A binder for the PTS EIIA type-4 domain-containing protein from Erysipelotrichales faces a chemically mixed site. The largely helical surface presents phenylalanine, leucine and methionine side chains alongside both acidic and basic residues, so a partner has to cover nonpolar groups while accommodating charges of either sign.

The target sequence is: MNQIIIAAHGRLAAGMKETLEFFGARNIIILEQTAQETGFEDKAEQILRECAGQNCIVFTDLYGGSVNQIFFKNLRDHAFHLITGMNLAMILECAFTETDLDASQLKEIIANACRQTCYMNDLLTSGGEDDD

The starting design, a helical minibinder of 88 residues, is: SVEELAGFFERIFEVDLRDAEPLPEADRREVARIISEAIRRMRRIIKKYEGKPEKEELAEFEVSVVFYKALREAAEVIRRAEEAMRRQ

Predicted complex (target, then binder):
Amino acid sequence: MNQIIIAAHGRLAAGMKETLEFFGARNIIILEQTAQETGFEDKAEQILRECAGQNCIVFTDLYGGSVNQIFFKNLRDHAFHLITGMNLAMILECAFTETDLDASQLKEIIANACRQTCYMNDLLTSGGEDDD
Amino acid sequence: SVEELAGFFERIFEVDLRDAEPLPEADRREVARIISEAIRRMRRIIKKYEGKPEKEELAEFEVSVVFYKALREAAEVIRRAEEAMRRQ
């Protein structure tokens, strides 16, 4: 079973957890970097220690942002998967996968989720008026 | 491809079906009904766009619309049934 951790600035992780749970996902841990936050780095390390022995997958918001950097540095001393630039599609897929995901599978999930990040106006030029 | 995406969505639905197994029969059957209808609609969409590779993104979008609606509905049935069981 994969252990999902969502770490982000502000209230983003809480919102993402709530939305994922609305779609049936379970067992999601969040970590919030807020203006009032003290000890975020210590809390990040604590969560990674508590998840030792599990297939831990950490999602962060901004590529190169402070949250991403903190977890990136922790790769030196902790075993976990780190993904950034997260969206709901990639986290949902991971949350619904019951077998432990490896790097190759995670890269495929990322690629699939990124195809869902698209300029939607292009669908109008495809002429799709029909529904069922 | 839309076929790969639908296959992935069907594997996610297997989790919902397993989560529904311990529920009362009426709730288990409702989850199964939701999922069966979604799979049928996704297959119809795939056939609708068969041989139209320029519309693959549109097909994937339509399949995704069906999937997320069904996933939310199945999750709601399961959540409410589990809550009712805990109160007893």

Nothing here is measured in a laboratory: structures and effects alike are computed predictions. Each variant carries one binder mutation and is compared with the reference, the best design up to that point, which is at first the starting design.

E82V replaces a glutamate in binder helix 3 that forms a salt bridge with target R26. With E82V, the predicted affinity of the binder for the target falls, and the mutation is set aside. The variant has no reliably modelled binding mode. Valine is short and uncharged, so loss of the ion pair is the likely cause.

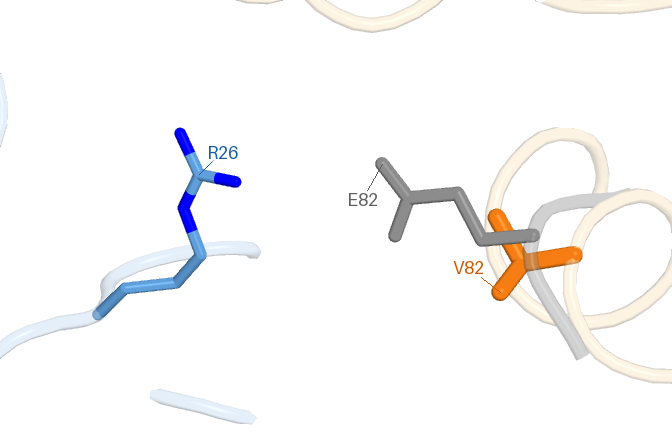
Binder mutation E82V beside target R26, with the old side chain in gray, the new one in orange and the target residue in blue. Dashes in these pictures mark polar contacts in a single prediction; the text follows the consensus of the predictions, so the two can differ.

L58P alters a helix 3 leucine that only grazes target L123 and G128. The L58P variant is predicted to bind worse and is not kept. Its placement on the target is uncertain. Because the leucine makes so little contact, the damage probably comes from proline, which lacks the amide hydrogen needed for helical hydrogen bonding and may distort the helix.

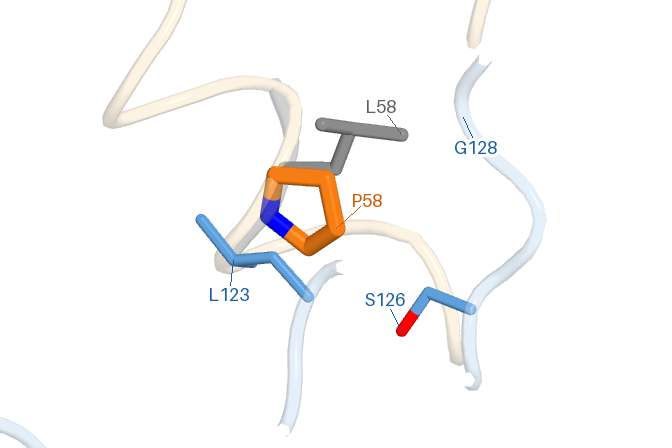
L58P overlaid on the reference pose, with target L123, S126 and G128.

K55R changes a binder loop lysine that lightly touches target S126 and G127. K55R is computed to be binding-neutral, and the reference stands. The arginine rests against S126 and hydrogen-bonds to its backbone, but such a bond at the edge of the site may be worth little more than the bonds to water it replaces.

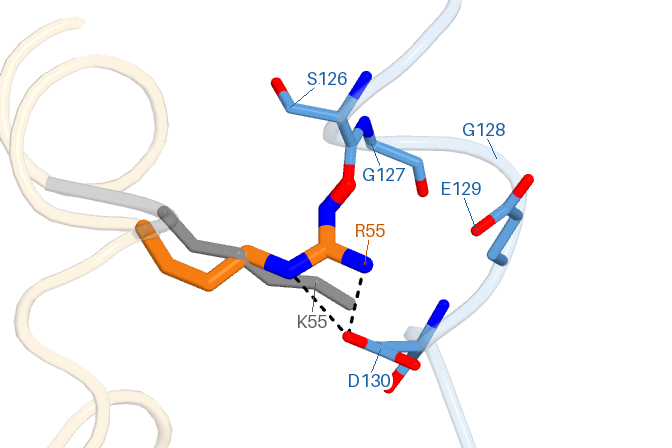
K55R with the target segment from S126 to D130.

L71I acts on a helix 3 leucine nestled against target F23, L92 and F96. With this mutation the modelled affinity drops, so leucine stays. No dependable arrangement of the complex emerges. Isoleucine matches leucine in size and is similarly hydrophobic, which suggests that shape matters: a side chain branched next to the backbone may fit this nonpolar cluster less well.

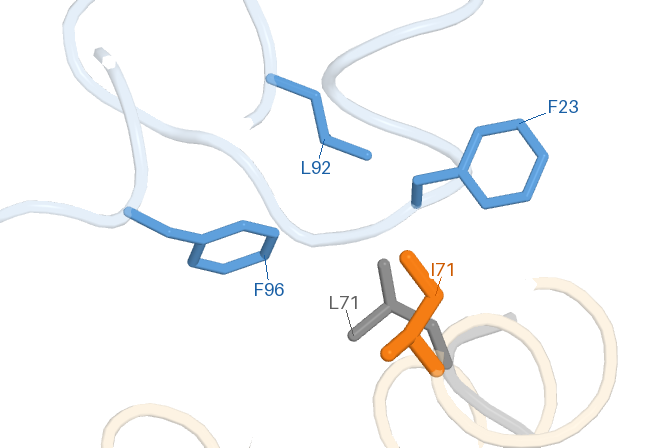
L71I with target F23, L92 and F96.

E82D shortens the helix 3 partner of target R26 by one methylene group while keeping its charge. The E82D variant is expected to bind less well and is dropped. It cannot be positioned with confidence. Taken with E82V, the result suggests that the salt bridge needs the reach of glutamate as well as its negative charge.

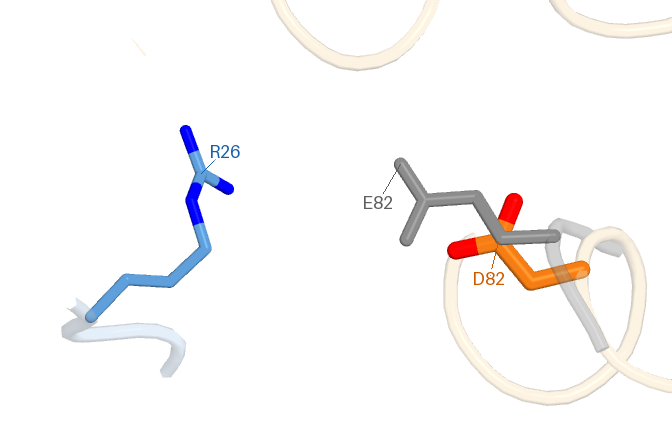
E82D beside target R26.

E57S removes a helix 3 carboxylate in marginal contact with target L123. The mutation is neutral for predicted binding and is not carried forward. Serine brushes L123 just as lightly, so the glutamate appears to contribute little in either direction.

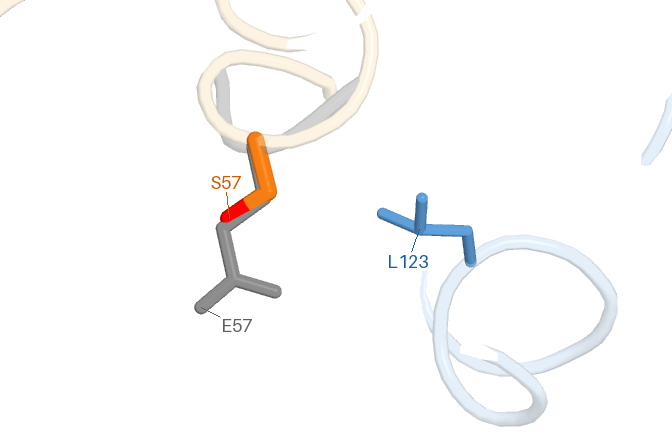
E57S beside target L123.

R79E reverses the charge of a helix 3 residue that just reaches target E21. With R79E, the computed affinity declines, and arginine is retained. The new contacts cannot be assigned reliably. A carboxylate near E21 would plausibly turn a loose attraction into repulsion, since charges interact even without close packing.

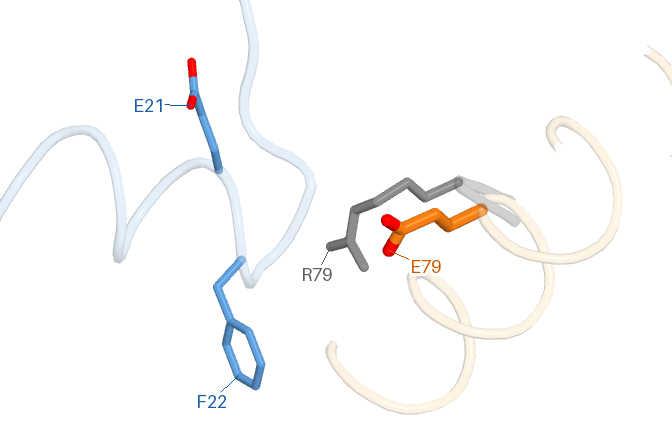
R79E with target E21 and F22.

Y68N exchanges a helix 3 tyrosine that lies against target F23 and L92 for a small polar residue. The Y68N variant binds worse in the prediction, leaving the reference unchanged. Its bound geometry is unresolved, but asparagine presumably cannot cover the nonpolar surface that the aromatic ring shields from water.

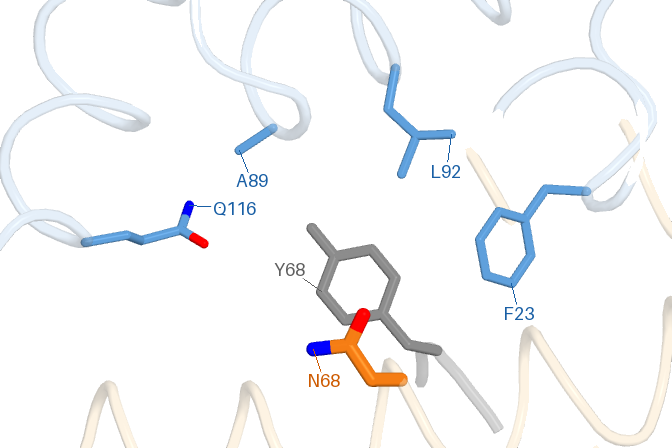
Y68N with target F23, A89, L92 and Q116.

F61L replaces the helix 3 phenylalanine that sits on target M120 and L123. F61L is a predicted loss for binding and is not adopted. The variant settles into no well-defined complex. Hydrophobic character alone seems insufficient here, and the larger, flat ring probably spans the two target side chains better than leucine can.

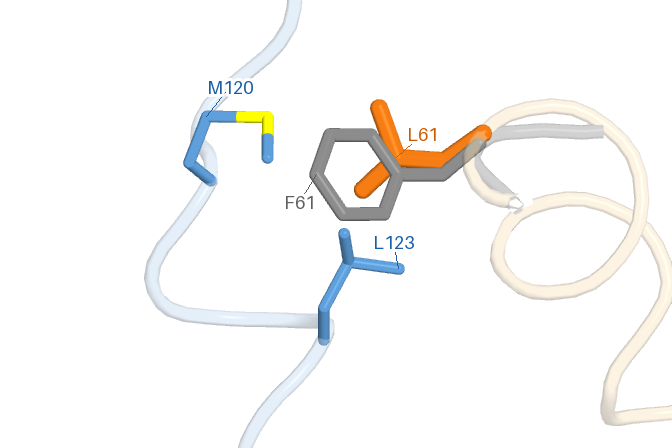
F61L overlaid on the reference pose, with target M120 and L123.

L71V puts a smaller side chain in place of the helix 3 leucine that contacts target F23, L92 and F96. With L71V, the expected affinity falls, and leucine again stays. The model offers no trustworthy contacts for the valine. Valine and isoleucine both branch at the beta carbon and are less favorable in helices than leucine, so poorer fit, a less stable helix or both could account for the two results.

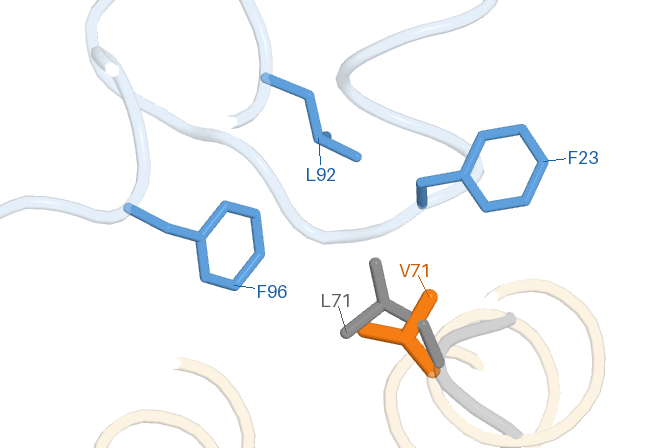
L71V overlaid on the reference pose, with target F23, L92 and F96.

F8R changes a helix 1 phenylalanine whose ring lies against target E93. The F8R variant is predicted to bind the target far better and becomes the reference. The arginine forms salt bridges with target E93 and E108 and packs against both, as well as N112. Elsewhere, binder E60 gains a salt bridge with target R115. The likely explanation is that this acidic part of the site suits a long cationic side chain much better than a nonpolar ring, and the added E60 contact may reflect better seating of the binder as a whole.

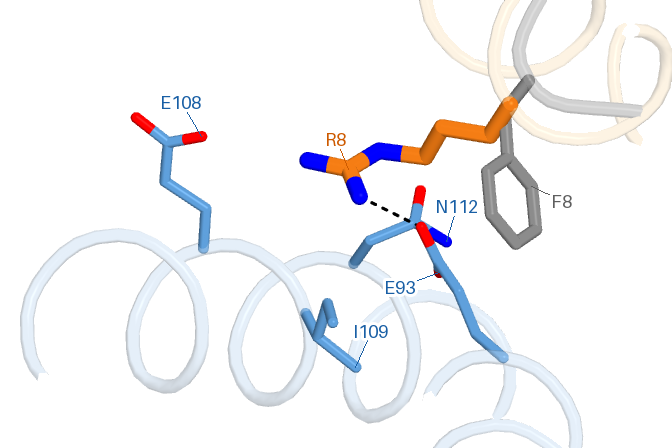
F8R with target E93, E108, I109 and N112.

F9Q, made with R8 now in place, alters the neighboring helix 1 phenylalanine, which has no persistent contact with the target. F9Q is modelled as binding-neutral and is not kept. The glutamine makes no lasting contact either. A hydrogen bond from binder Y68 to target Q116 disappears without evident cost, hinting that Y68 matters more for its packing than for this bond.

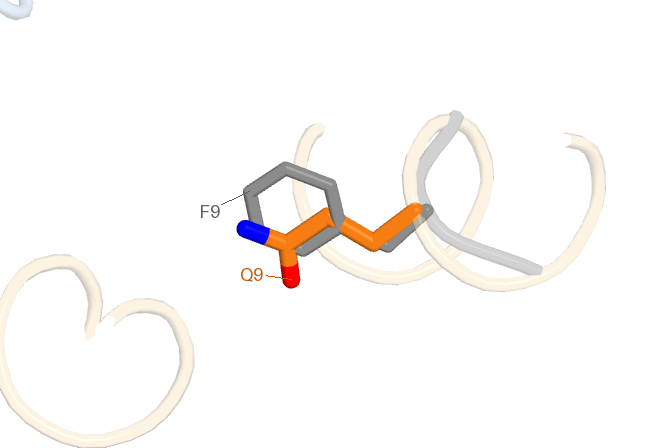
F9Q, with no target residue near enough to be drawn.

Y49F removes the hydroxyl from a helix 2 tyrosine that does not consistently touch the target. With Y49F, the predicted affinity stays about where it was, and the reference keeps its tyrosine. Phenylalanine likewise finds no steady partner, so the hydroxyl appears dispensable for the interface.

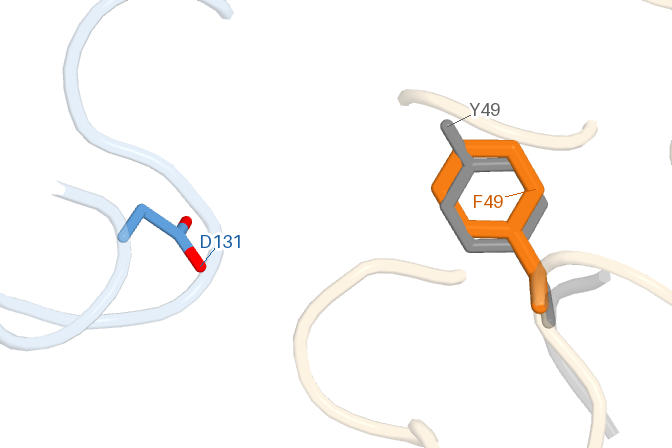
Y49F with target D131.

K55N replaces the loop lysine, which in the current reference hydrogen-bonds to the backbone of target S126 and lies against D130 in a salt bridge. The K55N variant is expected to bind about equally and is not carried forward. Asparagine gives up these interactions and only skims target S126 and G127. As neither arginine nor asparagine shifts the outcome, the contacts at this position are probably too exposed or mobile to add much.

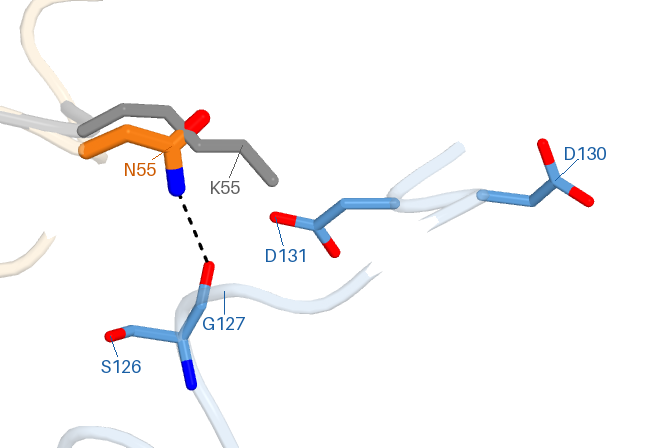
K55N with target S126, G127, D130 and D131.

E57R reverses the charge of the helix 3 glutamate at the fringe of target L123. E57R is a gain for predicted binding and joins F8R in the reference. The arginine packs against target R115 and hydrogen-bonds to its backbone, although this brings two positive charges close together. Serine made little difference here, albeit before F8R, so the benefit more likely comes from the new contacts than from removing the carboxylate.

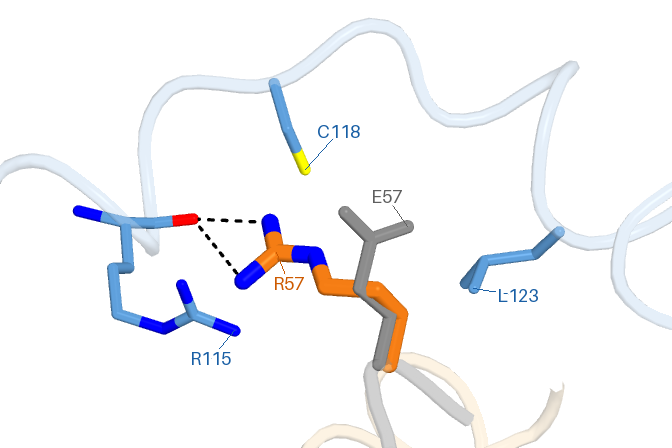
E57R with target R115, C118 and L123.

D19R substitutes a helix 1 aspartate that makes only glancing contact with target R26. With D19R, the modelled affinity rises, and this variant becomes the reference. The arginine hydrogen-bonds to the backbone of target G24 and lies against R26 despite their like charges. A close approach between binder E54 and target D130, both acidic, also disappears. The longer side chain probably helps by reaching a backbone carbonyl, though relief of that separate repulsion may contribute.

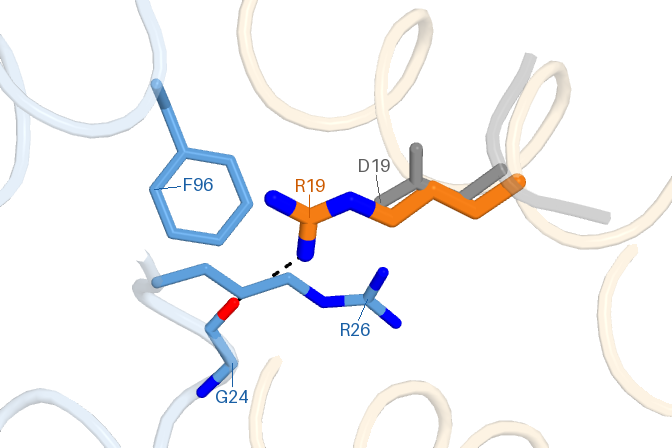
D19R with target G24, R26 and F96.

The best design overall carries F8R, E57R and D19R, has a confidently modelled interface, and is predicted to bind far better than the starting design. Its sequence is: SVEELAGRFERIFEVDLRRAEPLPEADRREVARIISEAIRRMRRIIKKYEGKPEKERLAEFEVSVVFYKALREAAEVIRRAEEAMRRQ

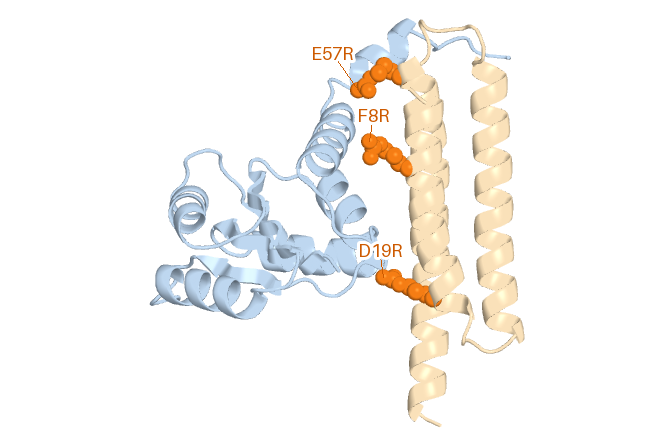
The whole final complex, with the target in pale blue, the binder in pale orange and the side chains that differ from the start as orange spheres.

The predictions favor a binder that covers the target's nonpolar residues with closely fitting side chains from helix 3: leucine at 71 against target F23, L92 and F96, tyrosine at 68 against F23 and L92, and phenylalanine at 61 against M120 and L123. Binder I12 and V15 extend this packing over target F96, and binder R72 and A75 over target F23, although no variant tests them.

Around these contacts, the predictions favor long charged side chains. Arginine at 8, facing the acidic patch at target E93, gives the largest computed gain, and its salt bridge to E93 persists in the final model while the one to E108 does not. Glutamate is preferred at 82 for target R26, and arginine over glutamate at 79 near target E21. Salt bridges from binder R18 to target E98 and from binder E60 to target R115 are present but untested. Arginines at 19 and 57 are favored where they reach the target backbone at G24 and R115, even with a positive charge nearby.

Binder positions 9, 49 and 55 tolerate the substitutions tried. The changes to avoid, according to the predictions, are beta-branched residues at 71, smaller nonaromatic replacements at 61 and 68, a shorter or uncharged residue at 82, an acid at 79, and proline at 58 in helix 3.